The target is a bacterial DUF3253 domain-containing protein.

Target sequence: MPQHERQTDQRLERAILELLDGRAPGATICPSDAARAVFEGEDDGWRALMEPARRAARRLATAGEVEITQAGRPVDPDKARGPIRIRRLR

Starting nanobody, numbered sequentially along the chain: EVQLVESGGGLVQPGGSLTLSCAASGFTFSNYIMAWYRQAPGKKRELVAAISQSGLTYYMDSVKGRFTISRDNAKNSVYLQMNSLRAEDTAVYYCARRKIGRRPPDSWGQGTLVTVSS

Predicted starting complex, target first:
């Protein structure tokens, strides 16, 4: 894995956890919240971070740090299609 | 009865390699996330690596590029290949299973000791 991809992945994982830890229990974010938080440009370039953000969420779900939900229900992160929400596991 | 039995621990010099194995029984292995945790003396047990039902992996930062988790659903087994071992990797390593959407593992093995020493 290229070095800059590893750094971006790590920043997205950290951003997801920081955003969730700053919110009320049970609150959710979407991958775009993390993508925007990590992106340093002034344009729509954060959209290129959407798939990396979804991958970061799946890795955190595999680690047991978050769960991925759709329509308010936990889903298998490997099988989820379409828009997702991310919730901190406690 | 759920059982997770680790093996492959031992004494190894810095820079060396070990492969840990975990044999699972008593449940439908392919339906669970499997993980390796470790606990060094005086420290909290920490997640080292995890692997999902479909093979998606997670690694703690300090082991990325050195450790590889894998699973073989036909053999009900999960493995941890540990390369470039360092003294700070010394710990008891535990196999664990976890249900998707739950934070703590619900079953643990007894552990296998890895000692990295000159």
């Amino acid at each position: 894995m290229p070095q800059h991809e590893r750094q971006t992945d790590q920043r997205l994982e950290r951003a997801i956890l920081e955003l969730l830890d700053g919110r009320a229990p049970g609150a959710t974010i979407c991958p775009s919240d993390a993508a925007r938080a990590v992106f340093e440009g002034e344009d729509d370039g954060w959209r290129a971070l959407m798939e990396p953000a979804r991958r970061a969420a799946r890795r955190l779900a595999t680690a047991g740090e978050v769960e991925i939900t759709q329509a308010g229900r936990p889903v298998d992160p490997d099988k989820a299609r379409g828009p997702i929400r991310i919730r901190r596991l406690r | 009865e759920v059982q997770l039995v680790e093996s492959g621990g031992g004494l190894v010099q810095p820079g060396g390699s070990l492969t840990l194995s975990c044999a699972a029984s008593g449940f439908t292995f392919s339906n669970y996330i499997m993980a390796w945790y470790r606990q060094a003396p005086g420290k909290k047990r920490e997640l080292v690596a995890a692997i999902s039902q479909s093979g998606l992996t997670y690694y703690m930062d300090s082991v990325k590029g050195r450790f590889t988790i894998s699973r073989d659903n036909a053999k009900n087994s999960v493995y941890l290949q540990m390369n470039s071992l360092r003294a700070e990797d010394t710990a008891v390593y535990y196999c664990a299973r976890r249900k998707i959407g739950r934070r703590p593992p619900d079953s643990w093995g007894q552990g296998t000791l890895v000692t990295v020493s000159s």

Every structure and binding outcome described here comes from computational prediction rather than measurement.

## Ile51 to Trp, Tyr58 to Ser

The first candidate combines Ile51 to Trp and Tyr58 to Ser in the binder's CDR2 and is predicted to bind far more weakly. In the parent sequence, Ile51 only grazes target Thr62, while Tyr58 rests against target Ala63. The candidate has no reliable pose, so the effects of added bulk and a lost ring cannot be separated.

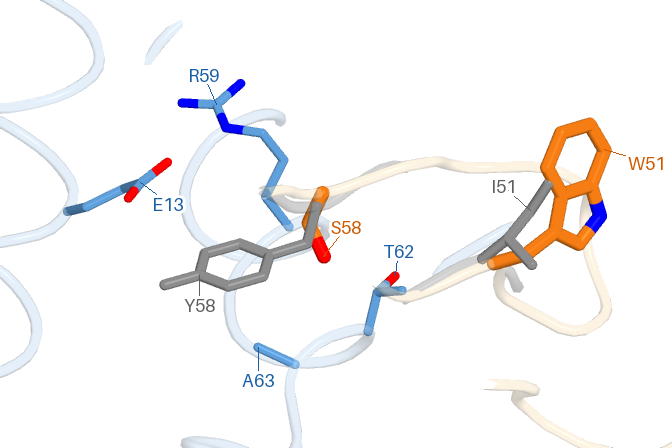
Ile51 to Trp and Tyr58 to Ser, overlaid on the parent pose near target Thr62 and Ala63, with old side chains gray, new ones orange and target residues blue. These views use one predicted model apiece and draw its polar contacts as dashes; the text follows the consensus of the predictions, so the two can differ.

## Leu56 to Phe

Leu56 to Phe, in CDR2, is computed to be favorable and enters the parent sequence. Leucine contacts target Arg58, whereas phenylalanine reaches Arg55, Arg58 and Arg59. A flat aromatic face probably suits this cluster because it can lie against arginine side chains. Elsewhere, binder Tyr58 gains contact with target Thr62, and binder Arg98 loses it with target Gly64.

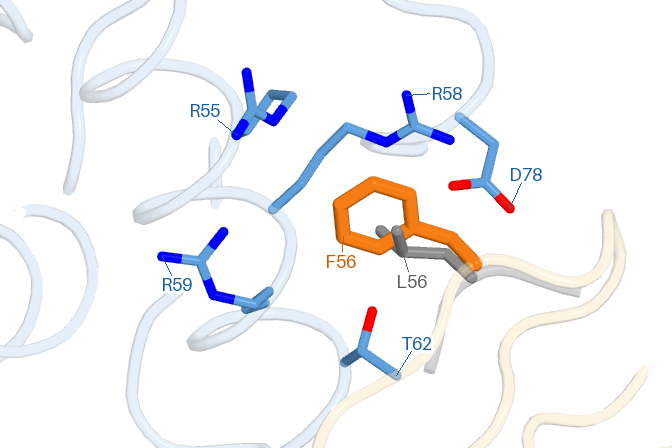
Leu56 to Phe beside target Arg55, Arg58 and Arg59.

## Tyr58 to Trp, Ile100 to Leu

Pairing Tyr58 to Trp with Ile100 to Leu in CDR3 is computed to be unfavorable. Tryptophan keeps target Arg59 and Ala63 but gives up Thr62, and binder Phe56 loses target Arg55. Leucine adds target Asp76 to the existing Pro77 contact. The CDR2 losses may outweigh that gain.

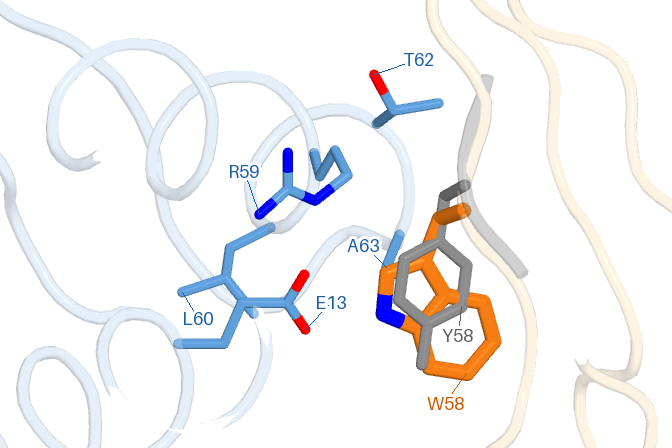
Tyr58 to Trp near target Arg59, Thr62 and Ala63.

## Ile33 to Tyr, Pro104 to Arg

With Ile33 to Tyr in CDR1 and Pro104 to Arg in CDR3, the candidate is predicted to bind more tightly, and both substitutions carry forward. Tyrosine sits against target Thr62, as isoleucine does, and neither residue at 104 holds a lasting contact. These contacts do not explain the gain.

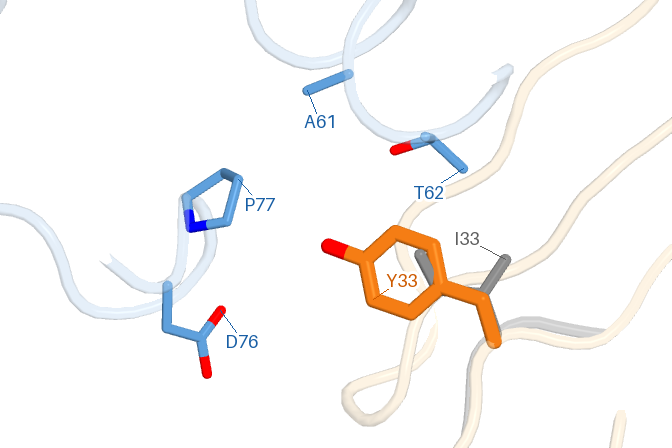
Ile33 to Tyr beside target Ala61 and Thr62.

## Tyr58 to Lys

On its own, Tyr58 to Lys is computed to be unfavorable. Lysine preserves contact with target Arg59, Thr62 and Ala63 and even adds a salt bridge to Glu13. An ion pair must repay the cost of shedding water, and this one may not compensate for removing a rigid ring from the helix surface.

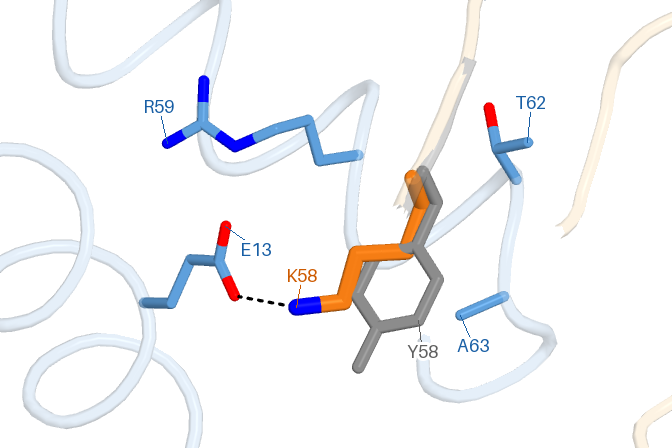
Tyr58 to Lys near target Glu13, Arg59, Thr62 and Ala63.

## Gln53 to Leu, Arg103 to Lys

The candidate carrying Gln53 to Leu in CDR2 and Arg103 to Lys in CDR3 is predicted to bind more tightly and becomes the parent sequence. Glutamine only brushes target Asp76 and Asp78, while leucine settles against Asp76. Lysine reproduces arginine's interactions with the target: a salt bridge to Glu65, contact with Leu89 and Arg90, and proximity to the like-charged Arg88. Binder Ile100 also trades target Pro77 for Pro74. Closer packing at 53 may help, but neither substitution is isolated.

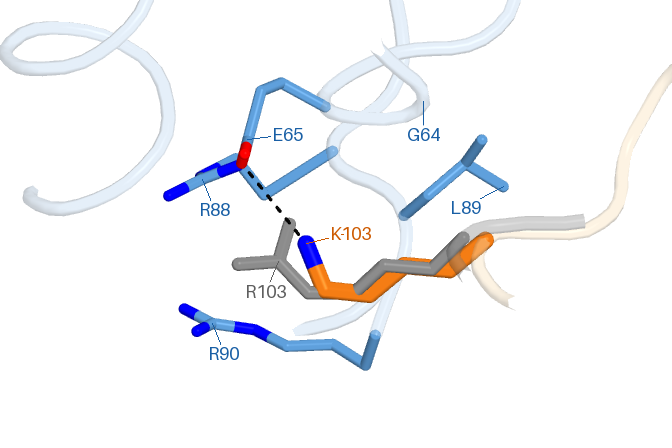
Arg103 to Lys near target Glu65, Arg88, Leu89 and Arg90.

## Lys103 to Arg, Arg104 to Pro

Two CDR3 reversions, Lys103 to Arg and Arg104 to Pro, are together computed to be unfavorable. Arg103 keeps the bridge to target Glu65 and adds a hydrogen bond to the Leu89 backbone, while position 104 loses only a glancing touch on target Arg90. The contacts offer no clear cause.

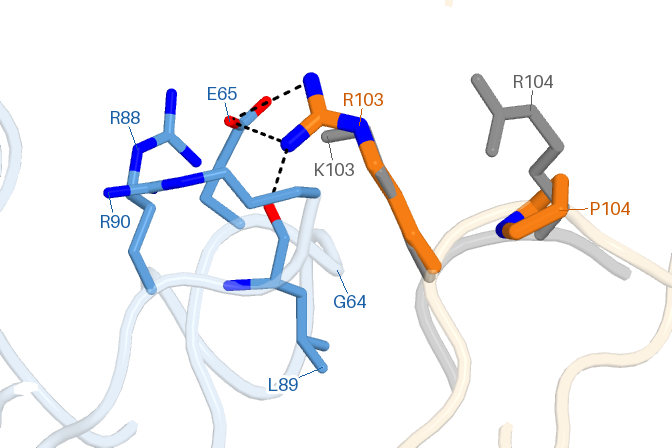
Lys103 to Arg and Arg104 to Pro near target Glu65, Leu89 and Arg90.

## Phe56 to Arg

After Phe56 to Arg, the nanobody is predicted to bind more weakly. Arginine forms a salt bridge with target Asp78, but loses the ring's contact with Arg59 and brings positive charge against Arg58. Repulsion and lost packing plausibly cost more than the bridge returns.

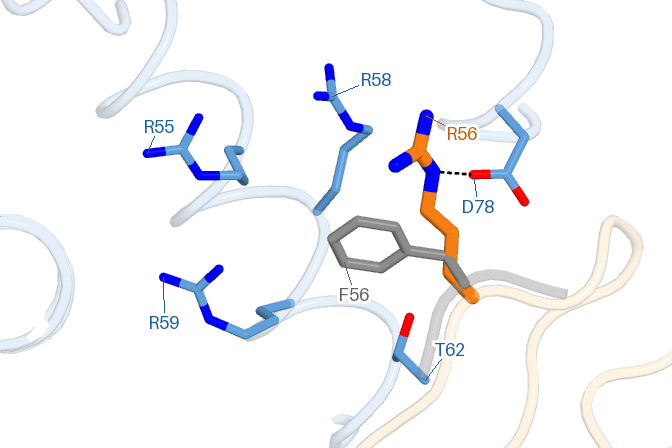
Phe56 to Arg near target Arg58, Arg59 and Asp78.

## Lys103 to Tyr, Arg104 to Trp

Lys103 to Tyr with Arg104 to Trp is computed to be strongly unfavorable. Tyrosine still lies against target Leu89 and Arg90 but cannot form the Glu65 salt bridge. Tryptophan, like the arginine it replaces, hardly reaches target Arg90. The missing bridge is a likely cause, although both substitutions remove positive charge.

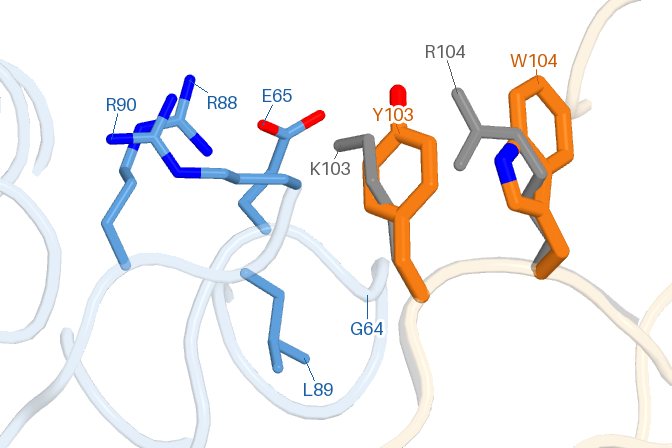
Lys103 to Tyr and Arg104 to Trp near target Glu65 and Arg90.

## Phe56 to Asp, Tyr58 to Trp

A candidate with Phe56 to Asp and Tyr58 to Trp is predicted to bind more weakly. Aspartate pairs with target Arg58, but sits near Asp78 and forfeits the ring's packing. Tryptophan retains target Thr62 and Ala63. Although the substitutions are confounded, position 56 appears awkward for either charge, since each meets a like-charged target neighbor.

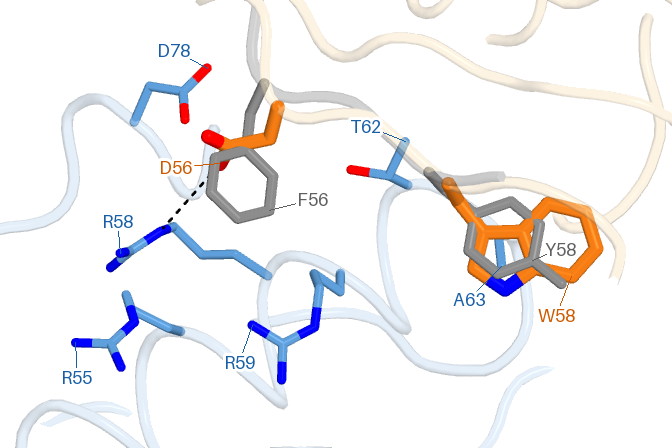
Phe56 to Asp and Tyr58 to Trp near target Arg58, Ala63 and Asp78.

## Lys103 to Phe

The single substitution Lys103 to Phe is computed to be highly unfavorable. Contact with target Leu89 and Arg90 survives, but the Glu65 salt bridge disappears. With binder Arg104 unchanged, this is cleaner evidence that positive charge matters at 103, despite the nearby target Arg88.

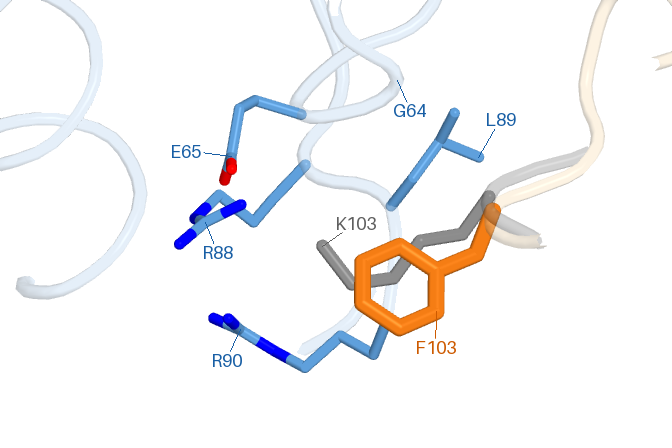
Lys103 to Phe near target Glu65, Leu89 and Arg90.

## Ile100 to Gly

Ile100 to Gly yields a candidate predicted to bind much more weakly. Isoleucine lies against Pro74 and Asp76 in a target loop, and without it no dependable pose emerges. Glycine removes the packing side chain and may also loosen CDR3.

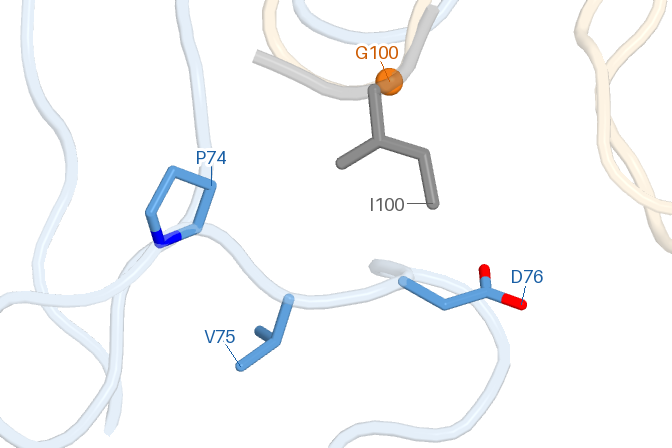
Ile100 to Gly, overlaid on the parent pose near target Pro74 and Asp76.

## Tyr33 to Gly

In CDR1, Tyr33 to Gly is computed to be strongly unfavorable. The parent's ring covers target Ala61 and Thr62, and the candidate cannot be placed with confidence. This suggests that the side chain helps seat the binder on the helix.

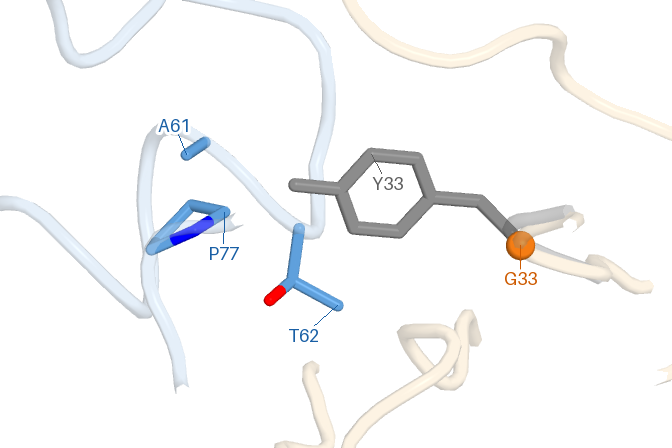
Tyr33 to Gly, overlaid on the parent pose near target Ala61 and Thr62.

## Tyr58 to Leu

With Tyr58 to Leu, the binder is predicted to bind more weakly. Leucine keeps target Thr62 and Ala63 and adds Arg59, while binder Ile100 gains target Val75. The contacts do not account for the decline, though tyrosine's shape may fit better.

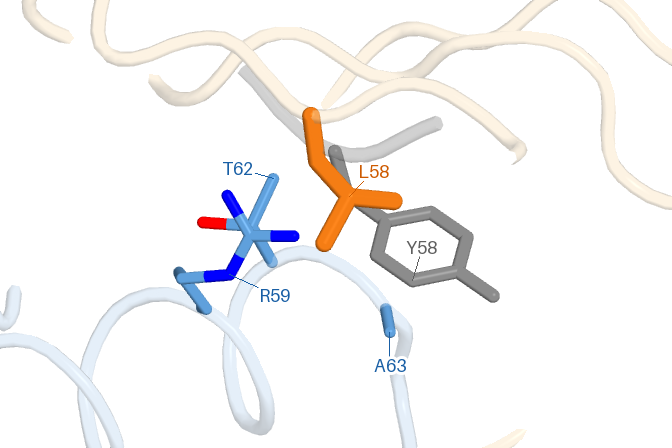
Tyr58 to Leu beside target Arg59, Thr62 and Ala63.

## Ser54 to Arg, Phe56 to Lys

The CDR2 pair Ser54 to Arg and Phe56 to Lys is computed to be very unfavorable. Serine's hydrogen bonds to target Asp78 give way to simple contact with Asp78 and Lys79. Lysine abandons the ring's packing on target Arg58 and Arg59, and binder Ile100 loses target Pro74. Any of these losses could contribute.

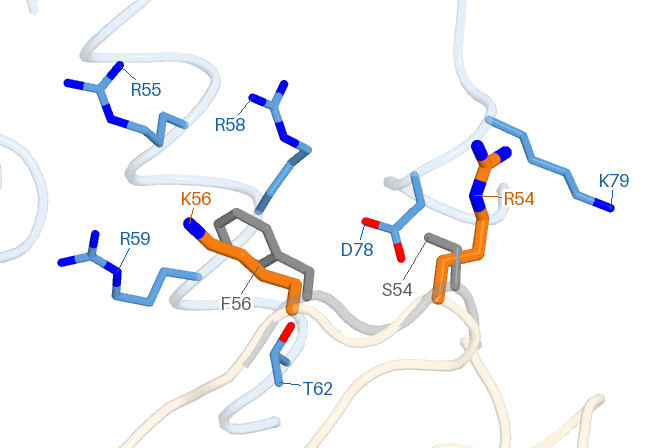
Ser54 to Arg and Phe56 to Lys near target Arg58, Asp78 and Lys79.

## Tyr33 to Ile, Lys103 to Arg

Reverting Tyr33 to Ile and Lys103 to Arg gives a candidate predicted to bind far more weakly. Isoleucine loses target Ala61 and only skims Thr62, and binder Ile100 leaves target Pro74. Because arginine preserves lysine's contacts, position 33 is the likelier cause, though it is not isolated.

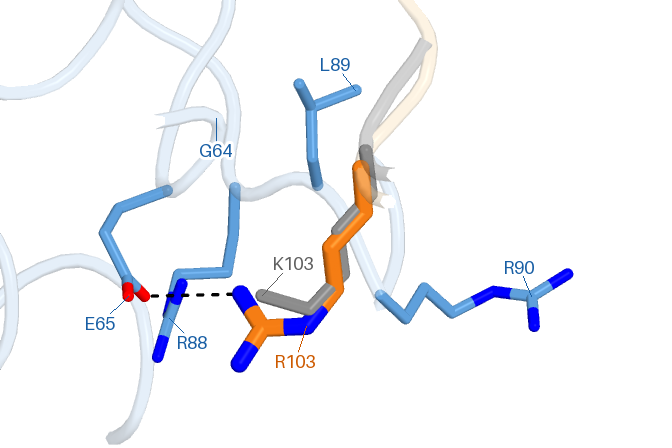
Lys103 to Arg near target Glu65, Leu89 and Arg90.

## Tyr33 to Leu, Gly101 to Phe

Combining Tyr33 to Leu with Gly101 to Phe in CDR3 is computed to be highly unfavorable. In the parent, Tyr33 rests on the target helix and Gly101 lightly touches target Glu67, Pro74 and Leu89. No reliable pose remains to distinguish lost packing at 33 from crowding at 101.

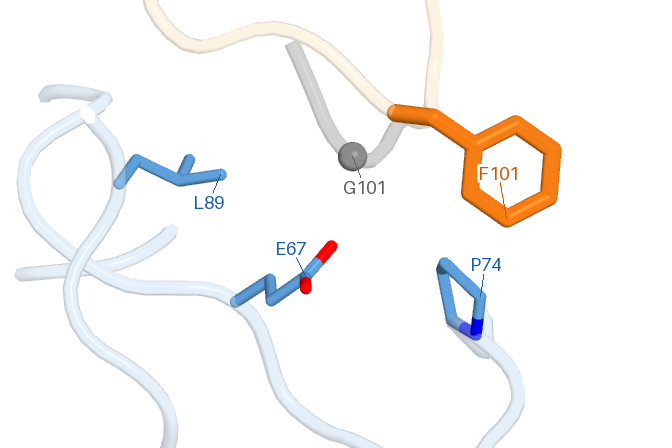
Gly101 to Phe, overlaid on the parent pose near target Glu67, Pro74 and Leu89.

## Tyr33 to Leu, Phe56 to Glu

The candidate with Tyr33 to Leu and Phe56 to Glu is predicted to bind much more weakly. Leucine scarcely reaches target Ala61 and Thr62. Glutamate keeps target Arg58 but loses Arg59 and approaches the like-charged Asp78, while binder Ile100 loses target Pro74. Poorer packing and repulsion may both contribute.

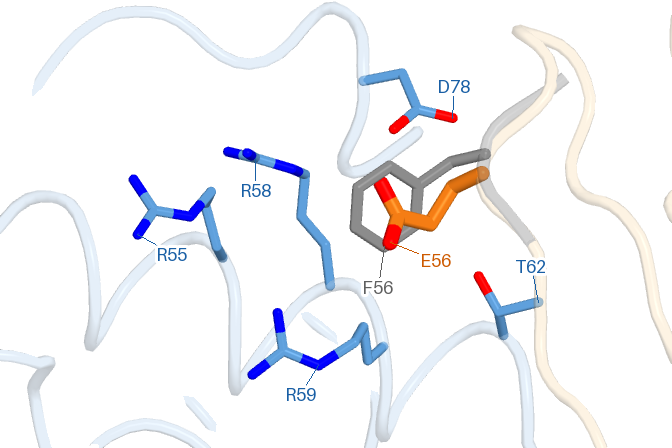
Phe56 to Glu near target Arg58, Arg59 and Asp78.

## What the predictions favor

The best design carries Ile33 to Tyr, Gln53 to Leu, Leu56 to Phe, Arg103 to Lys and Pro104 to Arg. It is predicted to bind far more tightly than the starting nanobody, with moderate confidence in the modelled interface.

Final sequence: EVQLVESGGGLVQPGGSLTLSCAASGFTFSNYYMAWYRQAPGKKRELVAAISLSGFTYYMDSVKGRFTISRDNAKNSVYLQMNSLRAEDTAVYYCARRKIGRKRPDSWGQGTLVTVSS

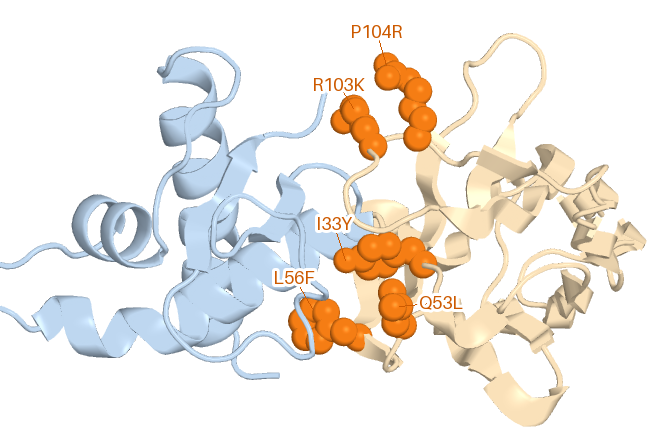
The final complex, with the target pale blue, the binder pale orange and substituted side chains as orange spheres.

Along the target helix, the predictions favor aromatic binder residues: Tyr33 on Ala61 and Thr62, Phe56 on Arg58 and Arg59, and Tyr58 on Thr62 and Ala63. Binder Leu47 and Ala50 add packing and Arg98 hydrogen-bonds to the helix backbone, although these three are never varied.

Against the target loop, the favored design places hydrophobic Leu53 on Asp76 and Ile100 on Pro74 and Asp76, while the small, polar Ser52 and Ser54 hydrogen-bond to Asp78. At binder position 103, the predictions favor a positive side chain, here lysine, paired with target Glu65.

They argue against glycine at binder positions 33 or 100, charge at 56, replacing Tyr58, and an aromatic residue at 103. Wherever a new salt bridge comes at the price of a ring on this helix, the candidate is predicted to bind more weakly.